The target was a YolD-like protein from Bacillota: MPIRVRAQRAQMFQSFDSLRGFREIIKQTERIIVPKRELSNDDLELLDRTVHQVQPGMVIKVIYYDKGQYVQFKGKVAKLDFENKKIQIVKKTLDLNDIVEMDIE

The starting binder was a nanobody (VHH): QLQLVESGGGLVQAGGSLRLSCTASGSTNAMGWFRQGPGKEREFVASISRSGGSIYYADSVKGRFTISRDNAKNTLYLQMNSLKSEDTAVYYCAASTNPKRPYLYDHWGKGTRVTVSS

Co-folded model of the target and the binder:
């Protein structure tokens, strides 16, 4: 168990380094627990500025970290709760801290 | 524990002006103003970076509101001009103390009420 997990982590880091962003990680790592990647300060500032522009009714695409994996989801924003750092997209409620990419359509 | 205290709210006629202040009990990173109108969710109004070099406004207030800060006094300001009835809300001061997420605020004031009468 521990040796197998270690080998998968090493392979995953090599694969992650050869991948061109979070979208490729999503497709390749569905069965593997991936560490949450830290964004640069500039990327986080841009992300948080994008969040300030969001209003209910807008369609957005997000990439977020969920249960050890990166997931892409697109939908209409139902609610944005700045105080509790939650965003509801259709029926799915996400923590803003788990979002790594946001595009307003 | 960082505390934020807003002041300057009140009743004002449409077309009028009002200046809000928010005093922090200590140093902060970015700060911002949010508001919550009757029966509405809290919405973003304006934000300002620690240095004052980066300022952002919601489209609904752009050109009418001016955010500023005085770091020597740990105080955030919102100058509100050309007020409209839709600006009626409780206005909340927000601050970040996390340098990695400066615009994902972790401290909030109790709010100050602004009522714009027609």
């Amino acid at each position: 168990m521990p040796i197998r997990v270690r080998a998968q982590r090493a392979q995953m880091f090599q694969s992650f380094d050869s991948l061109r962003g979070f979208r490729e990680i999503i497709k390749q790592t569905e069965r593997i627990i991936v560490p949450k990647r830290e964004l640069s300060n500039d990327d986080l500032e841009l992300l948080d500025r994008t969040v300030h522009q969001v209003q209910p009714g807008m369609v957005i695409k997000v990439i977020y970290y969920d249960k050890g994996q990166y997931v892409q989801f697109k939908g209409k924003v139902a609610k944005l709760d700045f105080e509790n750092k939650k965003i509801q997209i259709v029926k799915k409620t996400l923590d803003l801290n788990d979002i790594v990419e946001m595009d307003i359509e | 524990q960082l505390q934020l205290v807003e002041s300057g709210g009140g009743l004002v006629q449409a077309g009028g002006s009002l200046r809000l202040s928010c005093t922090a009990s200590g140093s902060t990173n970015a700060m911002g103003w949010f508001r919550q109108g009757p029966g509405k969710e809290r919405e973003f109004v304006a934000s300002i970076s620690r240095s004052g070099g980066s300022i952002y406004y919601a489209d609904s207030v752009k050109g009418r509101f001016t955010i500023s800060r005085d770091n020597a006094k740990n105080t955030l300001y919102l100058q509100m001009n050309s007020l409209k009835s839709e600006d009626t809300a409780v206005y909340y001061c927000a601050a970040s103390t996390n340098p990695k997420r400066p615009y994902l605020y972790d401290h909030w004031g109790k709010g100050t009420r602004v009522t714009v009468s027609s």

The site ran along a helical stretch of the target, where acidic E45 and D48 sat among hydrophobic L44, L47 and V51, alongside R49 and H52. It continued onto strands and loops carrying target K79, F82, E83, K85, L96 and N97. Positions are numbered sequentially along each chain, with no antibody numbering scheme. Every structure here was predicted, and every outcome came from comparing computed interfaces, so nothing was measured.

The first trial changed binder S to I at position 47, and the predicted affinity fell far below that of the starting design. This framework serine had only grazed target H52. With isoleucine there, the nanobody could no longer be placed reliably on the target. A bulkier, branched side chain may not have fitted so near the helix, although the slight original contact gave little to go on.

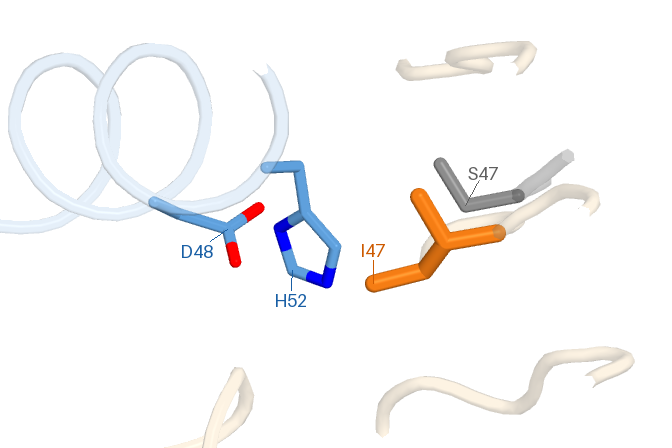
S to I at binder position 47 near target D48 and H52, with the old side chain in gray, the new one in orange and target residues in blue. Throughout, dashed lines are the polar contacts of just the one model drawn; the text follows the consensus of the predictions, so the two can differ.

With Y to T at position 103 in place, the binder was predicted to underperform the starting design. The tyrosine, in the CDR3 loop, had lain against target E45, D48 and H52, whereas the threonine variant had no dependable binding mode. Threonine was probably too short to cover the stretch of helix that the ring had spanned.

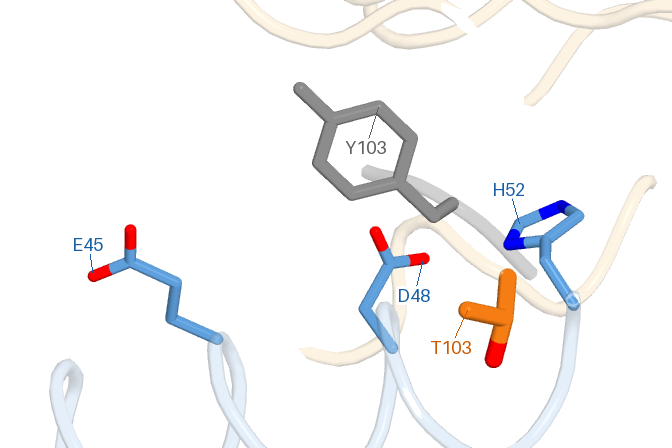
Y to T at binder position 103, with target E45, D48 and H52.

Predicted binding improved after N to D at position 29, and this variant became the current lead. Neither residue at this CDR1 position kept up any contact with the target, so the contacts did not explain the gain. An effect on loop shape or overall charge was possible, but only a guess.

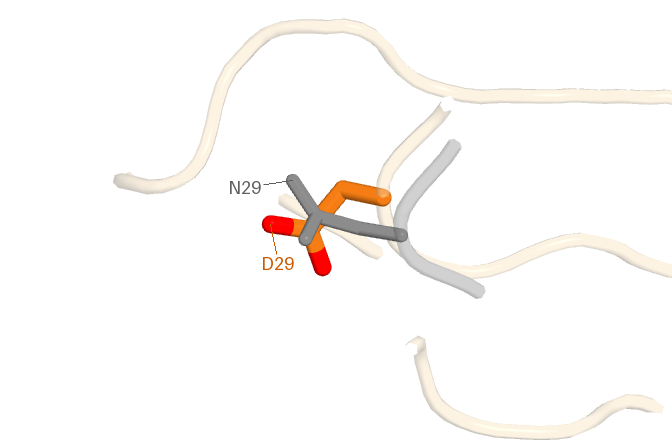
N to D at binder position 29, with no target residue near enough to draw.

R to M at position 101 amounted to a large downgrade in predicted binding from the current lead. This CDR3 arginine had rested against target L44 and formed a salt bridge with target D48. The methionine variant found no convincing position on the target. Methionine kept a long, flexible chain but lacked the charged tip, which suggested that packing alone was insufficient here.

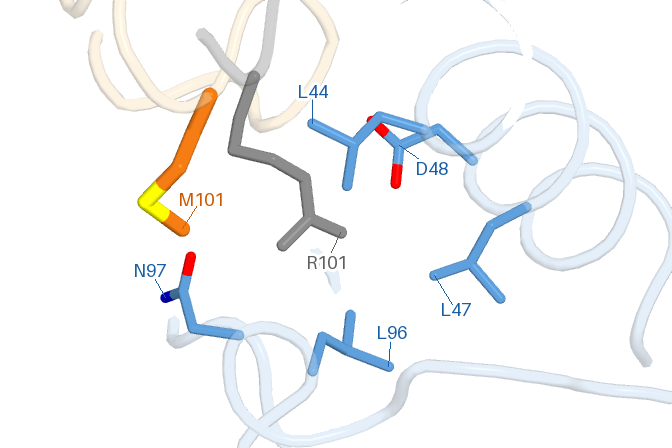
R to M at binder position 101, overlaid on the earlier design's pose, with target L44, L47, D48, L96 and N97.

The modelled affinity conferred by R to S at position 101 trailed that of the current lead by a wide margin. The arrangement of the complex became uncertain. Serine, though polar, presumably had neither the length to reach target L44 nor the charge to pair with target D48.

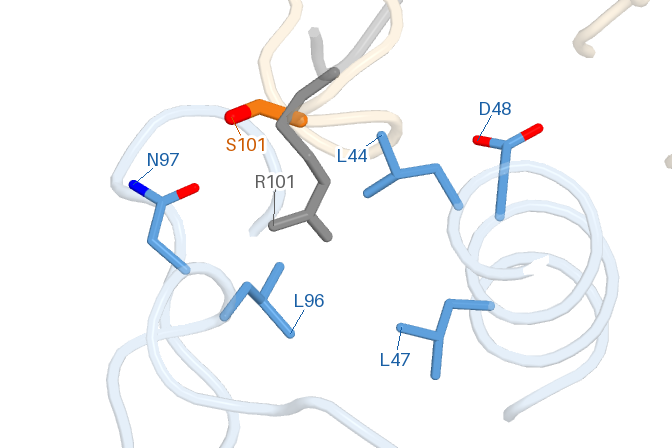
R to S at binder position 101, with target L44, L47, D48, L96 and N97.

Carrying R to N at position 101, the binder was expected to perform far worse than the current lead. Again no reliable complex emerged. Asparagine could donate hydrogen bonds, but its short, neutral amide was apparently no substitute for the arginine's reach across target L44 to D48.

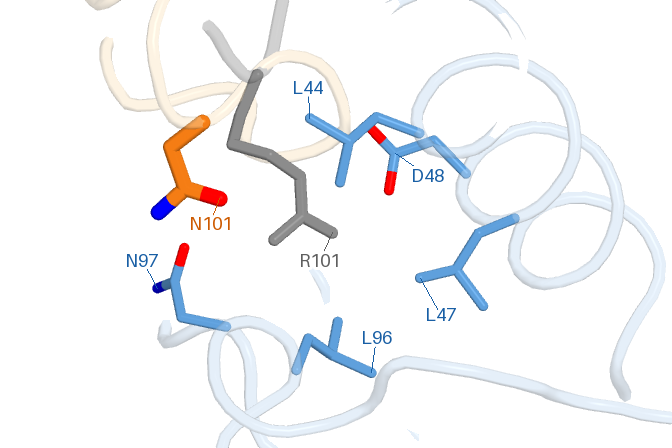
R to N at binder position 101, superposed on the earlier design's pose, with target L44, L47, D48, L96 and N97.

After L to S at position 104, computed binding dropped sharply relative to the current lead. The leucine, also in CDR3, had nestled against target D48, K85 and L96, and the serine variant could not be positioned with confidence. The likely cost was lost nonpolar contact with target L96 and the aliphatic stem of K85, which a small hydroxyl side chain would cover poorly.

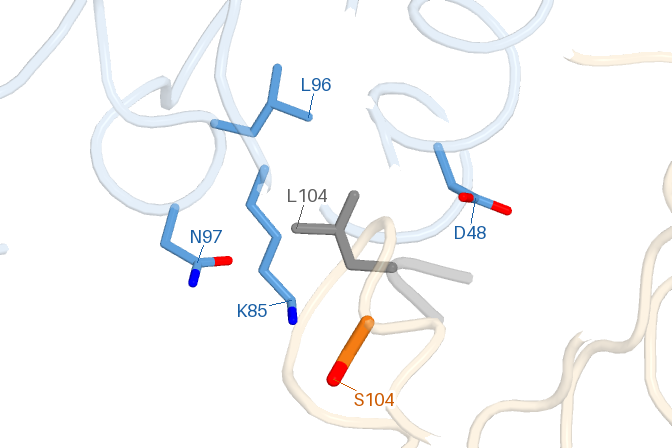
L to S at binder position 104, with target D48, K85, L96 and N97.

Y to F at position 56 was a step down from the current lead in predicted binding. At the edge of CDR2, the tyrosine had leaned on target R49 and hydrogen-bonded to target E45. Phenylalanine preserved the packing but could not make the hydrogen bond. Since only the hydroxyl had been removed, the result suggested that this polar face of the helix favored a ring with a polar tip.

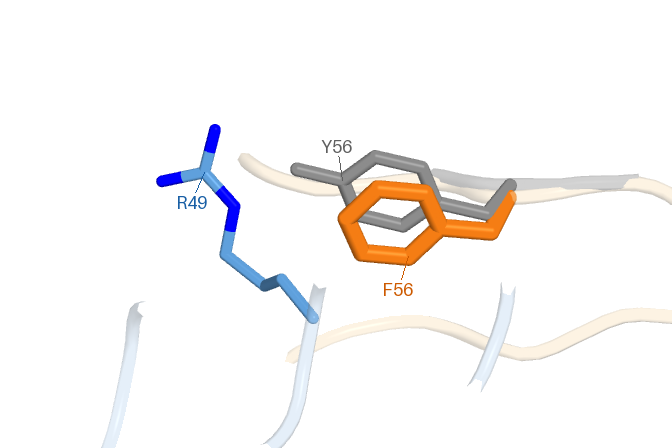
Y to F at binder position 56 beside target R49, with the old binder laid onto the new pose.

The predicted affinity conferred by Y to W at position 103 exceeded that of the current lead, and the mutation was carried forward with binder D29. The tyrosine had touched target E45 and D48 and made a backbone hydrogen bond with target H52. Tryptophan kept the contact with target D48 and reached L44, L47 and V51, so the larger ring seemed to exploit the hydrophobic side of the helix.

Other contacts appeared as well. Binder E41 gained a salt bridge with target K79, binder F44 settled against target F82, and binder Y105 made a backbone hydrogen bond with target K85. Some of the benefit may therefore have come from better seating of the whole nanobody.

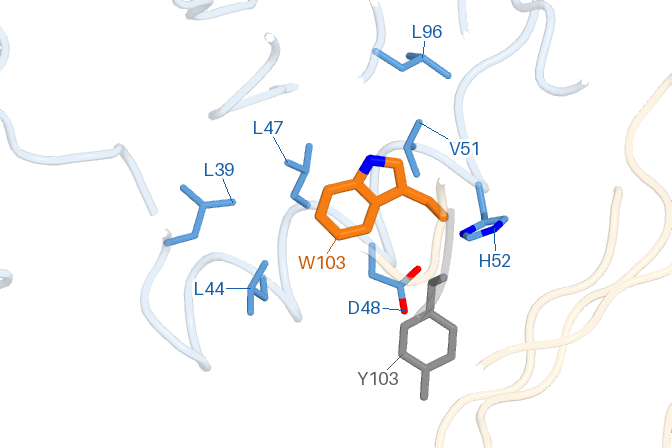
Y to W at binder position 103, with target L39, L44, L47, D48, V51, H52 and L96.

With K to L at position 100, the binder underperformed the current lead in the predictions. This CDR3 lysine had lain along target E38 and formed a salt bridge with it, while leucine merely brushed target L44. A hydrogen bond from binder Y56, whose partner in the current lead was target D48, also disappeared. The mutation seemed to give up polar interactions for very little hydrophobic contact.

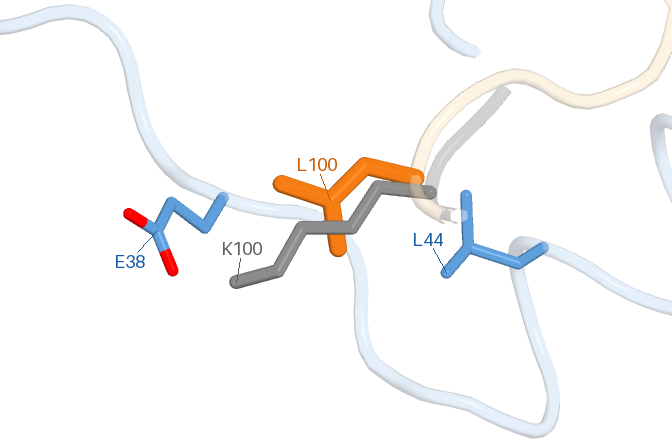
K to L at binder position 100, with target E38 and L44.

Modelled binding after Y to W at position 56 was far weaker than for the current lead. The tyrosine had fitted against target D48, R49 and H52 while hydrogen-bonding to D48, and the tryptophan variant had no trustworthy placement. The indole may have been too wide for this spot, and its NH would not have sat where the hydroxyl did.

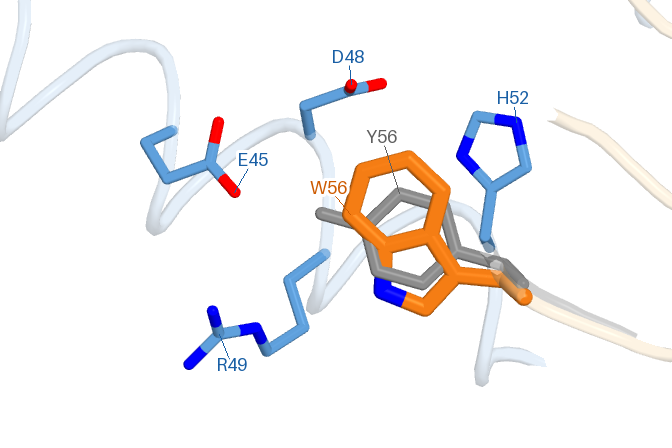
Y to W at binder position 56, with target E45, D48, R49 and H52.

R to H at position 101 was a severe downgrade in expected binding. In the current lead, the arginine was modelled donating hydrogen bonds to the backbone of target N97 and I99, a different role from its earlier salt bridge. Histidine left the binding mode unresolved. Being shorter and mostly neutral, it was probably unable to do either job.

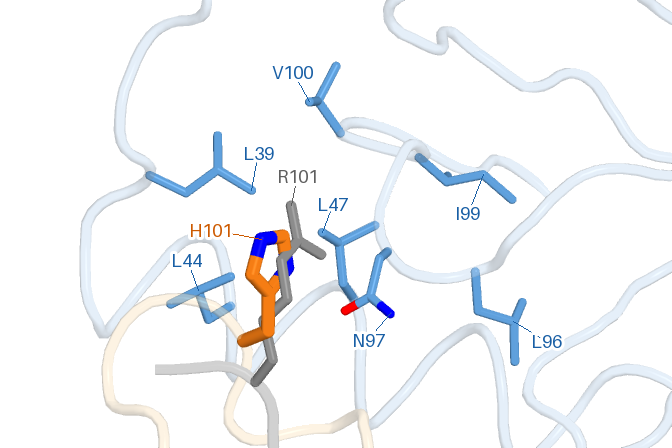
R to H at binder position 101, with target L39, L44, L47, L96, N97, I99 and V100.

The affinity computed for K to W at position 100 lagged far behind that of the current lead. The lysine had paired with target E38, whereas the tryptophan variant yielded no credible complex. A rigid, uncharged ring could not replace that salt bridge, and its bulk may also have disturbed the loop.

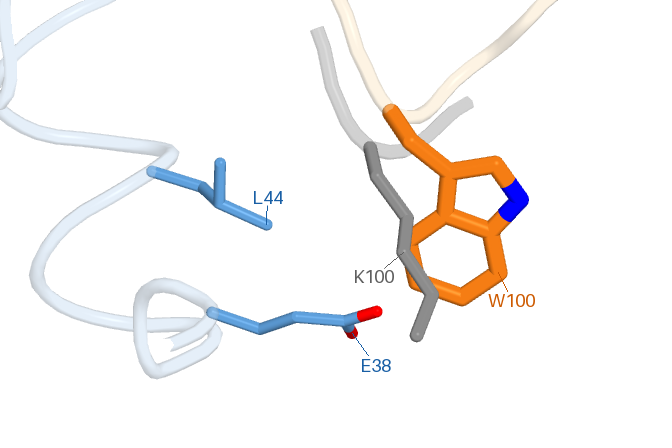
K to W at binder position 100, overlaid on the earlier design's pose, with target E38 and L44.

With K to P at position 100 in place, the binder was predicted to fall far short of the current lead. Like leucine, proline lost target E38, only skimmed target L44, and came with loss of the hydrogen bond from binder Y56 to target D48. The contacts thus did not explain why it fared worse than leucine, though proline's constraint on the CDR3 backbone was a plausible cause.

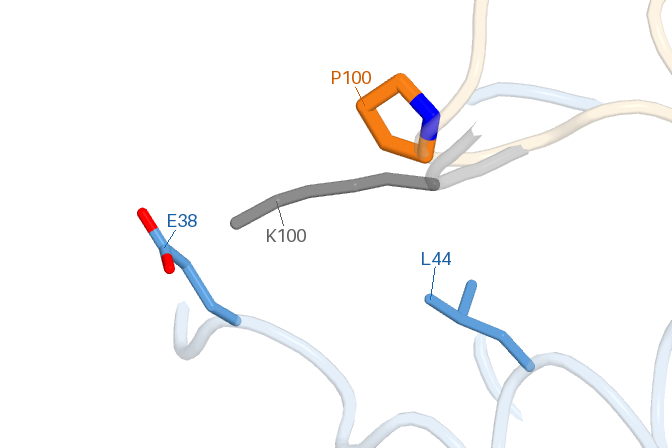
K to P at binder position 100, with target E38 and L44.

Following Y to T at position 56, predicted binding was greatly reduced from that of the current lead. The tyrosine's contacts with target D48, R49 and H52 gave way to an ill-defined complex. Threonine offered a hydroxyl, but much closer to the backbone. Together with the phenylalanine and tryptophan results, this implied that both ring size and hydroxyl placement mattered.

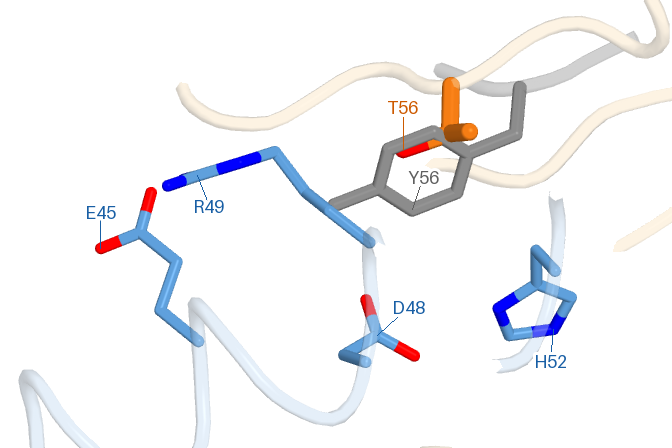
Y to T at binder position 56, with target E45, D48, R49 and H52.

R to E at position 101 marked a steep decline from the current lead in modelled binding. The variant could not be seated reliably. Glutamate could not donate the arginine's hydrogen bonds to the backbone of target N97 and I99, and its negative charge was probably unwelcome near backbone carbonyls and an acidic helix.

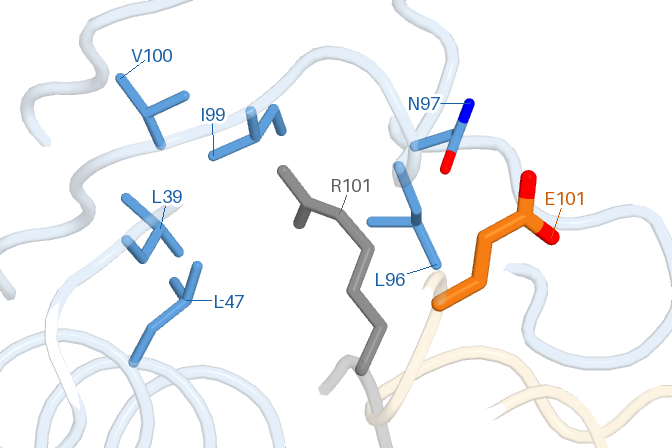
R to E at binder position 101, superposed on the earlier design's pose, with target L39, L47, L96, N97, I99 and V100.

The affinity predicted for P to R at position 102 surpassed that of the current lead, and the mutation was kept alongside binder D29 and W103. The CDR3 proline had simply rested on target D48, whereas arginine formed a salt bridge with it. Nearby, binder K100 gained packing against target L44, and binder R101 lost its hydrogen bond to the backbone of target N97. Giving the aspartate a charged partner appeared to outweigh that loss, although freeing the loop from proline may have helped too.

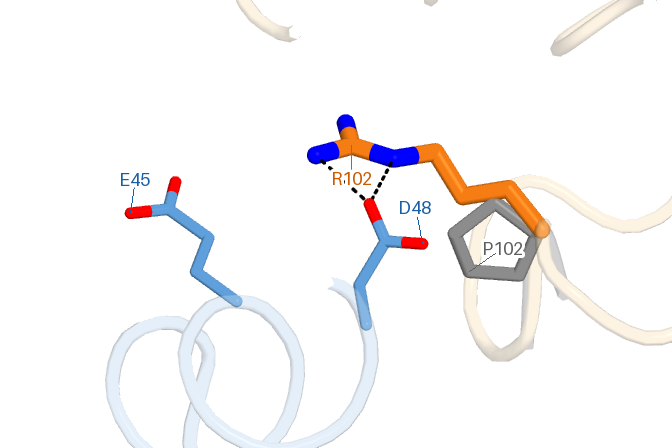
P to R at binder position 102, with target E45 and D48.

With S to G at position 54, the binder was computed to underperform the current lead. The CDR2 serine had made only glancing contact with target D48, and glycine made no lasting contact at all. Binder K100 regained its salt bridge with target E38, and binder R101 its bond to the backbone of target N97, so the contacts did not readily account for the decline. Glycine may have made the loop too flexible.

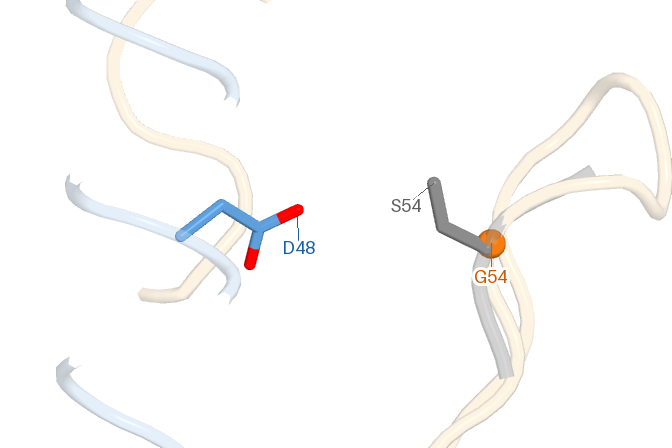
S to G at binder position 54, with target D48.

Expected binding after W to F at position 103 was reduced compared with the current lead. Phenylalanine retained target L47, D48 and V51 and picked up L96, but both it and binder K100 lost their packing against target L44. Hydrogen bonds gained from binder S54 to target E45 and from binder R101 to the backbone of target N97 did not make up the difference. The broader indole seemed the better cover for this hydrophobic patch.

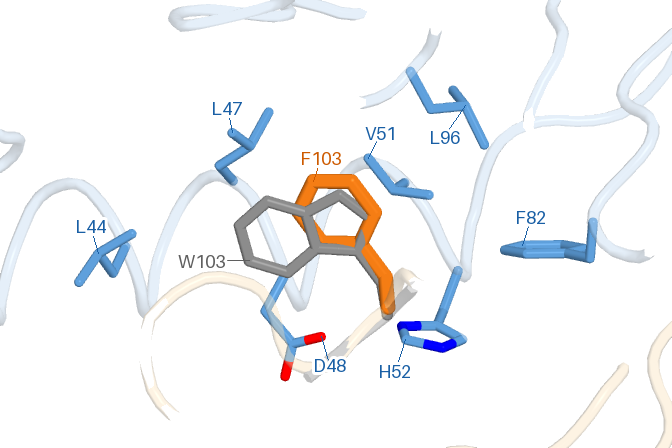
W to F at binder position 103, with target L44, L47, D48, V51, H52, F82 and L96.

The best design overall combined N to D at position 29, P to R at position 102 and Y to W at position 103. It was predicted to bind far better than the starting nanobody, and its interface was modelled with confidence.

Its sequence was: QLQLVESGGGLVQAGGSLRLSCTASGSTDAMGWFRQGPGKEREFVASISRSGGSIYYADSVKGRFTISRDNAKNTLYLQMNSLKSEDTAVYYCAASTNPKRRWLYDHWGKGTRVTVSS

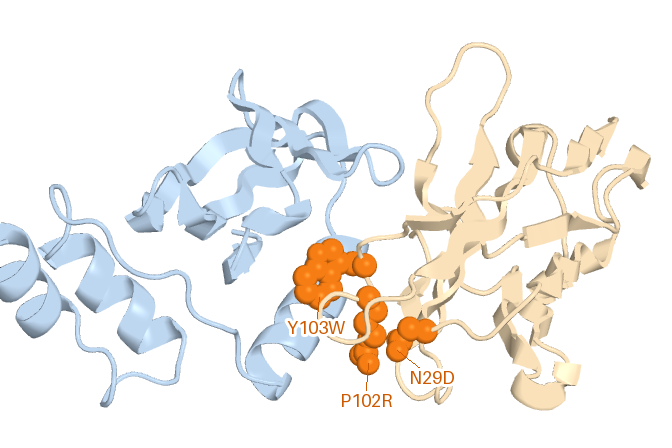
The whole final complex, with the target in pale blue, the binder in pale orange and the side chains that differ from the start as orange spheres.

The predictions favored a binder whose CDR3 combined positive charge with substantial hydrophobic side chains. Binder R101 reached the backbone of target I99, and every replacement tried was far worse. Binder R102 paired with target D48, W103 covered target L44, L47 and V51, and L104 sat against target K85, L96 and N97. Lysine was preferred at binder position 100, even though it ended up against target L44 without its earlier salt bridge.

Outside CDR3, the predictions favored tyrosine at binder position 56, against target D48, R49 and H52, and for less clear reasons serine at 47 and 54 and aspartate at 29. Binder F34, F44, Y105 and W108 gathered around target F82, while binder E41 and R42 formed salt bridges with target K79 and E83, respectively. Those positions were never mutated, so their importance rested on modelled contacts alone. The changes to avoid, by these predictions, were shortening, neutralizing or reversing the charge of binder R101, shrinking the side chains at 103 or 104, altering the tyrosine at 56, putting a hydrophobic residue or proline at 100, and introducing isoleucine at 47 or glycine at 54.